Target, a YdhG-like domain-containing protein: MSDLPAVFAALTKIMQPYASTLDVKKDDTSELYVDTTHIQKNKKPLFFGAVQIKKSYVSYHLMPVYVKPELLDGLSPELTARMQGKSCFNFSKVEAPLFKELAALTKAGYASYKAQGFV

Starting nanobody, numbered sequentially along its chain: EVQLVESGGGLVQAGGSLRLSCAASGFTVSDYLMYWYRQAPGKQRVVVASIYFNGGTYYSNSVKGRFTISRDNAKNTVYLQMNSLKPEDTAVYYCARIEIDGYSPYEHWGQGTQVTVSS

Folding the sequences together gives this model.
């Protein structure tokens, strides 16, 4: 049985430094959901990322990699294997090397949003 | 009503150039993230280039240095200049308006324009 709360805690530690300067919409034991403060012309805030416990895994959402797919160039095959769709990574256990790589990707994602004026 | 009409496709020899156009109505192109996608036969639709309202542009590795996305706000039109075309660039090319609302983007596509690159 995977320890999903431990996976969630480890993944939220990756996102929390960025969340502290952004617009946290949800922050509980099963979900961290973070928008930027940038309001799109459709009046909706621009999503940054989220961590969400699912039934058998924890999902890590990072919208900057959808906006700029080039951020995924050079991603390890192991981290790539955890992707679902274009901006989500799924984990059922704590995987420290992959989480370190994911932290670097999150930093690059935030920097990409900043360069575009979203943060 | 949101509409996107792609044009400018055709048959071209390898090494040649084409310029695709995406005429938009029902919204202002500079207010949204705009993508060019392509879909080769039997393959998934993939992003090749994007542009946002601040003029920032991003390219997939397979087209970087060869393709240029741009827009003309007076004509409400997005362009894809395609140089040094290769047979691997053969695909239907779609223009899309991207609306980011939570976990998953909502994508409005045009009907596409065929690009065929002969060797």
């Amino acid at each position: 049985m995977s320890d999903l709360p431990a996976v969630f805690a480890a993944l939220t530690k990756i996102m929390q430094p960025y969340a502290s300067t952004l617009d946290v919409k949800k922050d509980d034991t099963s979900e961290l959901y973070v928008d930027t403060t940038h309001i799109q012309k459709n009046k909706k805030p621009l999503f940054f990322g989220a961590v969400q416990i699912k039934k058998s895994y924890v999902s890590y959402h990072l919208m900057p990699v959808y906006v700029k797919p080039e951020l995924l160039d050079g991603l390890s095959p192991e981290l790539t294997a955890r992707m679902q769709g274009k901006s989500c990574f799924n984990f059922s256990k704590v995987e420290a090397p992959l989480f370190k790589e994911l932290a670097a990707l999150t930093k690059a994602g935030y920097a990409s949003y900043k360069a575009q004026g979203f943060v | 009503e949101v509409q996107l009409v792609e044009s400018g496709g055709g048959l071209v020899q390898a090494g040649g150039s084409l310029r695709l156009s995406c005429a938009a109505s029902g919204f202002t192109v500079s207010d949204y993230l705009m993508y060019w996608y392509r879909q080769a036969p039997g393959k998934q639709r993939v992003v090749v280039a994007s542009i946002y309202f601040n003029g920032g542009t991003y390219y997939s590795n397979s087209v970087k240095g060869r393709f240029t996305i741009s827009r003309d706000n007076a004509k409400n039109t997005v362009y894809l200049q395609m140089n040094s075309l290769k047979p691997e660039d053969t695909a239907v090319y779609y223009c899309a308006r991207i609306e980011i609302d939570g976990y998953s983007p909502y994508e409005h596509w045009g009907q596409g324009t065929q690009v065929t690159v002969s060797s």

Every structure and outcome here is a computed prediction, not a laboratory measurement.

## Candidate 1: Y58->S

In the binder's CDR2, Y58 rests against target K68 and Q116 and hydrogen-bonds to Q116. Relative to the starting design, would Y58->S be expected to raise or lower binding?

Prediction: Raise it, most likely. This candidate becomes the incumbent, the design that further mutations build on.

Serine still touches target K68 but hydrogen-bonds to E70 instead. A small polar group may suit this charged patch, enough to offset losses elsewhere, including binder E99's salt bridge to target K44.

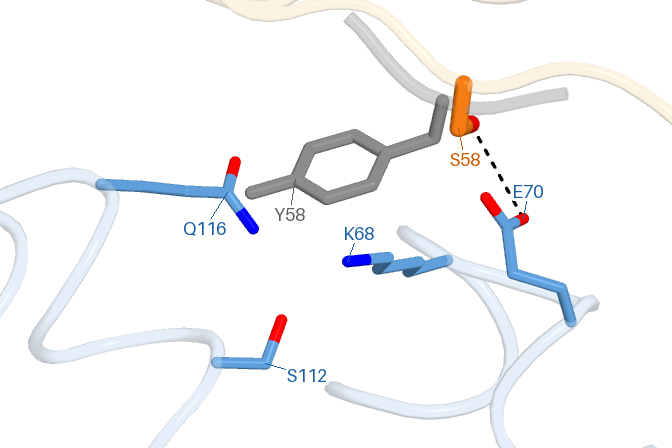
Y58->S, with the old side chain gray, the new one orange, and target K68, E70, S112 and Q116 blue. These views use one predicted model apiece and draw its polar contacts as dashes; the text counts only contacts that most of the models share.

## Candidate 2: Y52->F

Binder Y52, also in CDR2, touches target V67 and Q116 and hydrogen-bonds to the V67 backbone. Could Y52->F give the binder a tighter hold?

Prediction: No, the modelled hold stays similar. The incumbent keeps Y52.

Phenylalanine loses the hydrogen bond but retains both neighbors and adds target K68, suggesting that the ring matters more than its hydroxyl.

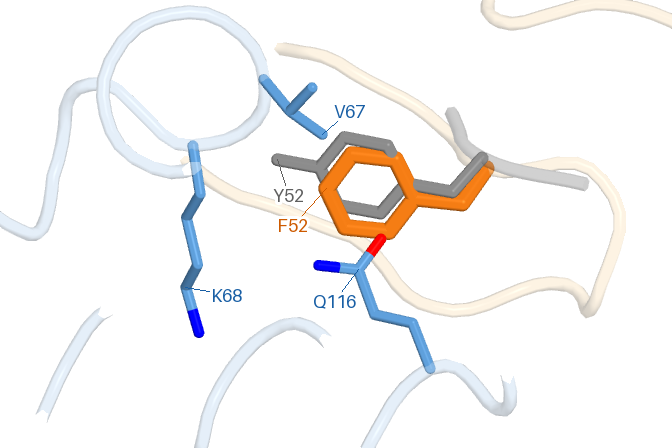
Y52->F beside target V67, K68 and Q116.

## Candidate 3: G56->N

Binder G56 in CDR2 makes no lasting contact with the target. Does G56->N make this binder stickier?

Prediction: Yes, it is expected to be stickier. N56 joins the incumbent.

Asparagine only grazes target A115 and Q116, too lightly for the contacts to explain the gain.

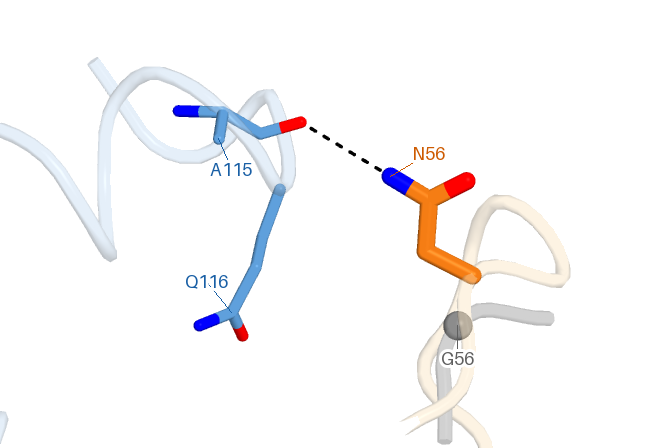
G56->N near target A115 and Q116.

## Candidate 4: I98->R

In the binder's CDR3, I98 lies against target Y66. Is the effect of I98->R on affinity positive, negative, or null?

Prediction: Negative, with a large computed loss. I98 stays.

Arginine still touches target Y66 and even hydrogen-bonds to its backbone, but it brings a positive charge near target K86. Repulsion plausibly outweighs the new bond. Binder Y103 also loses its contacts with target E31 and A50.

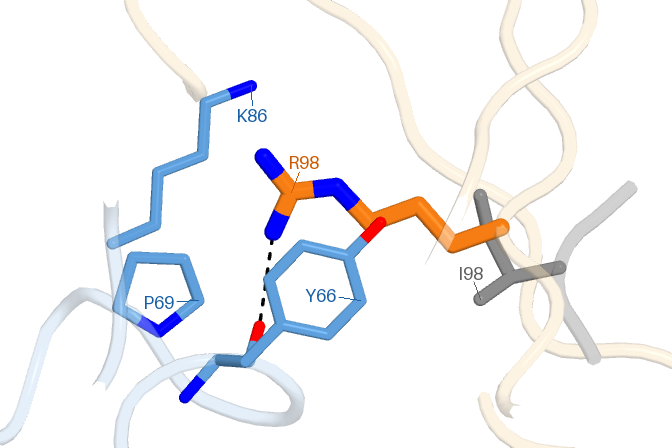
I98->R with target Y66, P69 and K86.

## Candidate 5: I100->H

Binder I100 in CDR3 nestles among target L46, M63 and Y66, while its backbone hydrogen-bonds to target Q40. Answer with up, down, or flat: how does I100->H affect binding?

Prediction: Down, and the expected fall is steep. The incumbent retains I100.

The variant cannot be placed reliably, so its contacts are unknown. A polar, flat imidazole may be a poor substitute for a branched hydrocarbon on this hydrophobic surface.

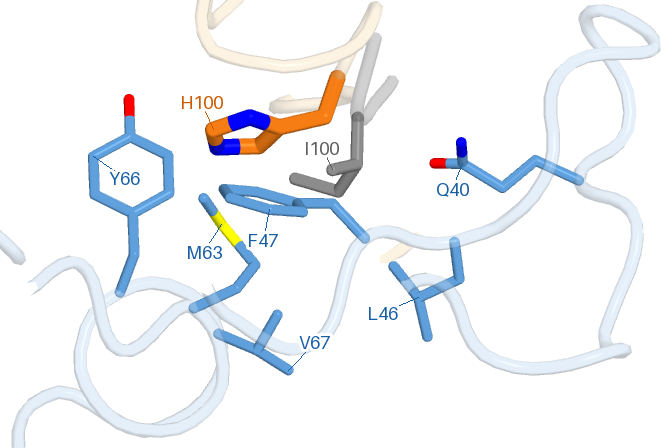
I100->H with target Q40, L46, F47, M63, Y66 and V67.

## Candidate 6: Y35->V

In the binder's CDR1, Y35 leans on target V67 and hydrogen-bonds to its backbone. Would you keep the Y35->V variant or drop it?

Prediction: Drop it; predicted binding suffers badly. Y35 remains.

Valine has no stable contact with the target, and binder I100 loses touch with target Y66. The shorter side chain probably cannot span the gap, and it has no hydroxyl to offer.

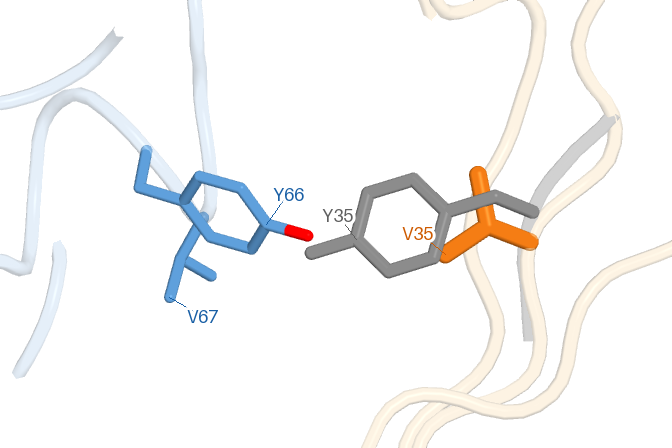
Y35->V with target Y66 and V67.

## Candidate 7: Y103->R

Binder Y103 in CDR3 sits among target Y33, F47, A50 and H61 and hydrogen-bonds to target E31. Relative to the incumbent, would Y103->R be expected to raise or lower binding?

Prediction: Neither; it would likely leave binding unchanged. Y103 is retained.

Arginine touches target Y33, F47 and H61 and hydrogen-bonds to Q52 and H61. These bonds may compensate for losing target E31 and A50 and for approaching the like charge of target K54.

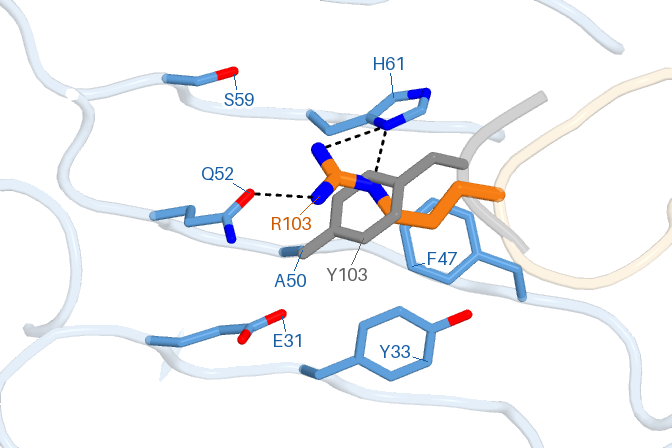
Y103->R among target E31, Y33, F47, A50, Q52, S59 and H61.

## Candidate 8: N56->G/S58->H

In CDR2, binder N56 brushes target A115 and Q116, while binder S58 touches target K68 and hydrogen-bonds to E70. Could N56->G/S58->H tighten the hold?

Prediction: No, a looser hold is expected. Neither mutation is carried forward.

Glycine makes no persistent contact. Histidine touches target K68 and bonds to Q116 instead of E70, much as the original tyrosine did. That fits a preference for serine at 58, although this pair cannot separate the two effects.

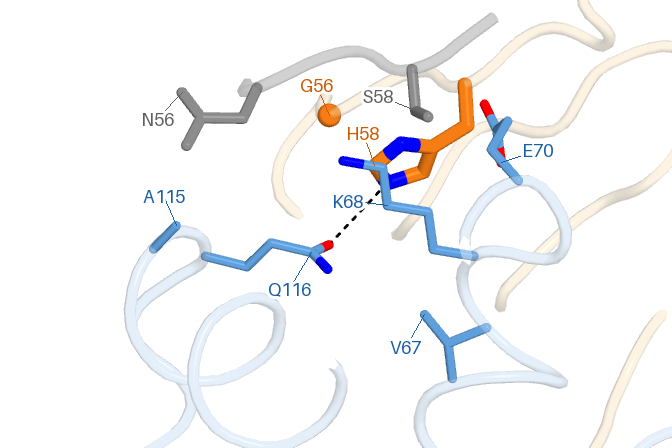
N56->G/S58->H with target V67, K68, E70, A115 and Q116.

## Candidate 9: F53->Q

Binder F53 in CDR2 meets the rings of target H38 and F118. Does F53->Q make the binder stickier?

Prediction: Yes, stickier as modelled. Q53 enters the incumbent.

Glutamine keeps target F118 but gives up H38, and binder S58 loses contact with target K68. These losses do not explain the improvement. One possibility is that a polar side chain is more comfortable beside these target loops.

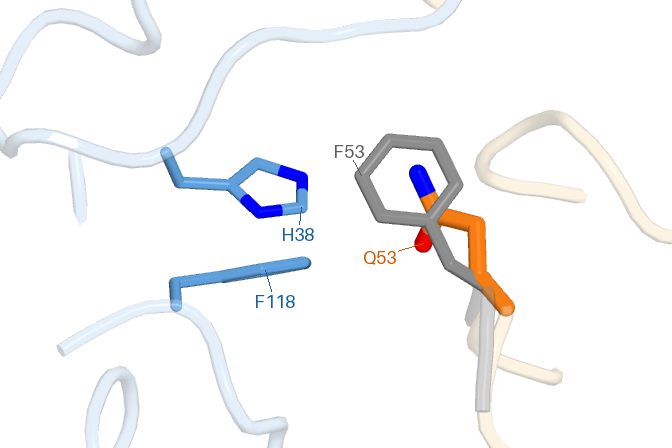
F53->Q beside target H38 and F118.

## Candidate 10: Y59->T

Binder Y59 in CDR2 only skims target E70. Is the effect of Y59->T on affinity positive, negative, or null?

Prediction: Null; computed affinity is about the same. Y59 stays.

Threonine's contact with target E70 is just as faint, so the large ring probably contributes little. Binder I100 loses contact with target V67 at no evident cost.

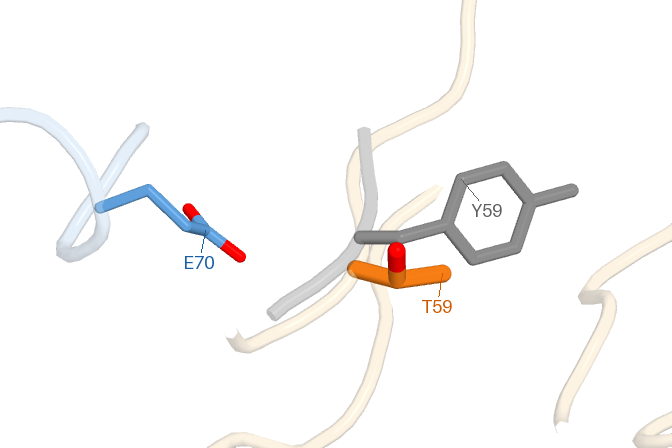
Y59->T near target E70.

## Candidate 11: L33->M/I98->L

Binder L33 in CDR1 touches target V67 and F118, and binder I98 in CDR3 rests on target Y66. Up, down, or flat: how does L33->M/I98->L affect binding?

Prediction: Up. With predicted binding improved, both mutations join the incumbent.

Each new side chain keeps its predecessor's partners. Elsewhere, binder Y52 hydrogen-bonds to the target V67 backbone, binder Y103 bonds to target Q52, and binder S58 regains target K68. Reshaping these hydrophobic residues may let the interface settle more snugly, but neither mutation can be credited alone.

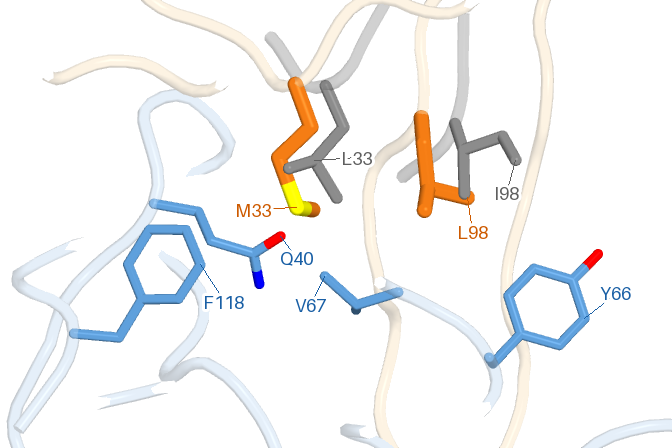
L33->M/I98->L with target Q40, Y66, V67 and F118.

## Candidate 12: Y59->N/D101->R

Binder Y59 in CDR2 grazes target E70, while binder D101 in CDR3 lies against target K44 and forms a salt bridge with it. Would you keep Y59->N/D101->R or drop it?

Prediction: Either way; modelled binding hardly shifts. The incumbent stands.

Asparagine likewise grazes target E70. Arginine touches target K44 without the salt bridge, and binder E99 gains contact with target N42. The bridge may be worth little, as is common for charge pairs exposed to water.

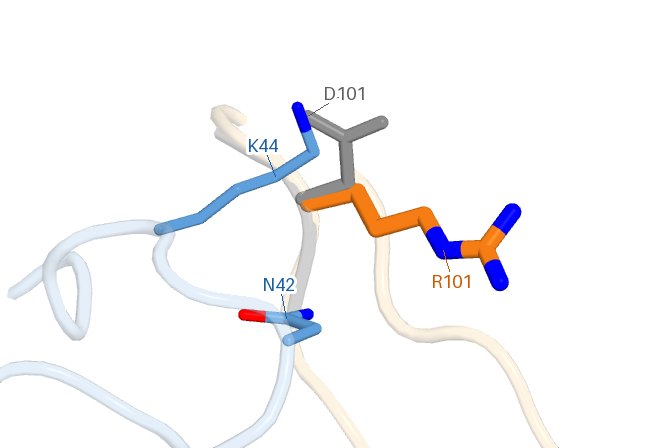
The D101->R mutation beside target N42 and K44.

## Candidate 13: M33->Y

Binder M33 in CDR1 fits against target V67 and F118. Relative to the incumbent, would M33->Y be expected to raise or lower binding?

Prediction: Lower it, most likely, and by a lot. M33 is kept.

Tyrosine reaches the same partners, but binder Y32 loses target K41, binder Q53 loses target F118, and binder N54 loses its bond to the target Q116 backbone. A bulky, rigid ring probably displaces neighbors in a space that accommodates leucine or methionine.

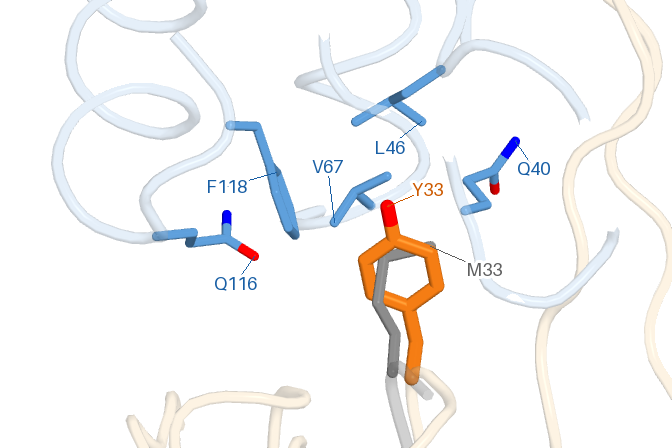
M33->Y with target Q40, L46, V67, Q116 and F118.

## Candidate 14: N56->G

In the incumbent's CDR2, N56 now hydrogen-bonds to the backbone of target A115. Could N56->G give a tighter hold?

Prediction: No, the expected hold stays similar. N56 remains.

Glycine loses that contact, and the bonds from binder S58 to target E70 and binder Y103 to target Q52 also disappear. The contacts do not explain why this costs so little. Since asparagine helped in candidate 3, its value may depend on the surrounding sequence.

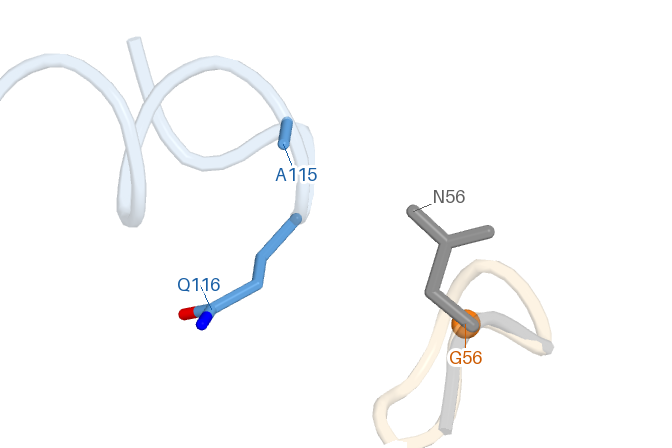
N56->G near target A115 and Q116.

## Candidate 15: Y59->F

Binder Y59 in CDR2 still makes only glancing contact with target E70. Does Y59->F make the binder stickier?

Prediction: No, it is modelled as about equally sticky. The incumbent is unchanged.

Phenylalanine brushes target E70 in the same way. Together with threonine and asparagine, it suggests that this side chain does little at the interface.

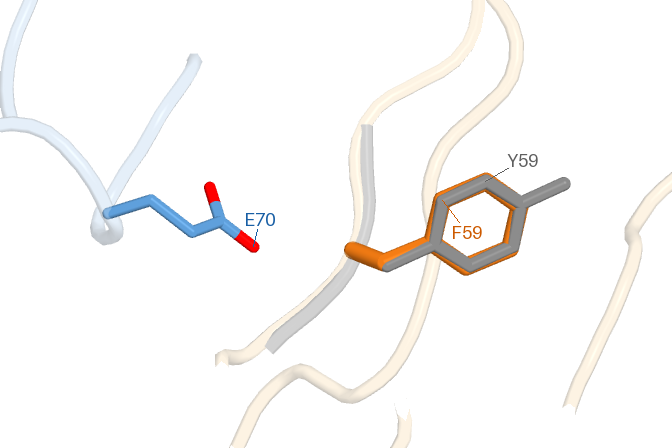
Y59->F near target E70.

## Candidate 16: D101->Q

Binder D101 in CDR3 touches target K44 and pairs with its charge. Is the effect of D101->Q on affinity positive, negative, or null?

Prediction: Null, with no clear change in computed affinity. D101 stays.

Glutamine remains against target K44 without a salt bridge, and binder E99 again picks up contact with target N42. This single mutation supports the inference that the negative charge is dispensable.

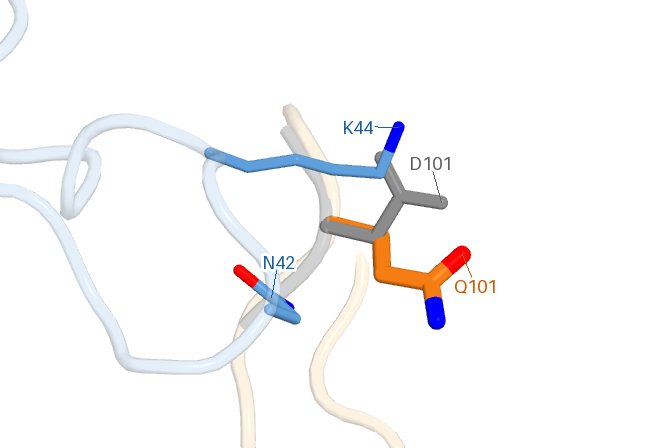
D101->Q beside target N42 and K44.

## What the predictions favor

The best design overall is candidate 11, which carries L33->M/F53->Q/G56->N/Y58->S/I98->L. It is predicted to bind far better than the starting nanobody, with a confidently modelled interface.

Its sequence: EVQLVESGGGLVQAGGSLRLSCAASGFTVSDYMMYWYRQAPGKQRVVVASIYQNGNTSYSNSVKGRFTISRDNAKNTVYLQMNSLKPEDTAVYYCARLEIDGYSPYEHWGQGTQVTVSS

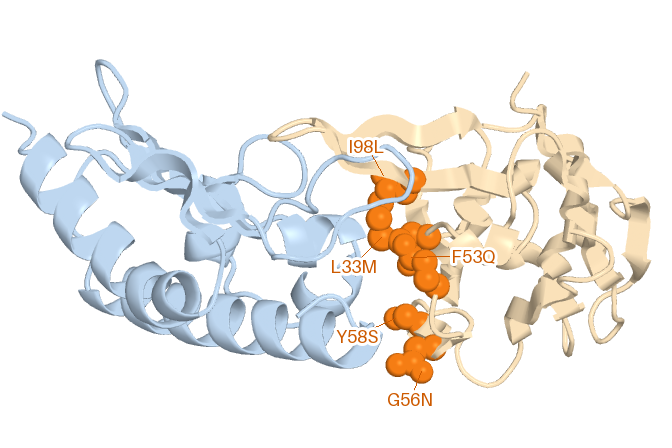
The final complex, with the target pale blue, the binder pale orange, and side chains that differ from the start as orange spheres.

The predictions favor a close fit to the hydrophobic surface around target Y66 and V67, extending to L46, M63 and F118. On the binder, that means nonaromatic hydrophobic side chains at 33, 98 and 100, here methionine, leucine and isoleucine, plus a tyrosine at 35 that reaches the target V67 backbone. Binder position 103 covers target Y33, F47 and H61 and accepts either tyrosine or arginine.

In the binder's CDR2, polar residues are favored: serine at 58 facing target E70, glutamine at 53 beside target F118 and, less consistently, asparagine at 56. Tyrosine and phenylalanine both serve at binder position 52, while 59 and 101 tolerate every substitution tried.

The binder changes to avoid are a positive charge at 98 near target K86, histidine at 100, a short side chain at 35 and a bulky ring at 33. Each comes with a large loss in predicted binding.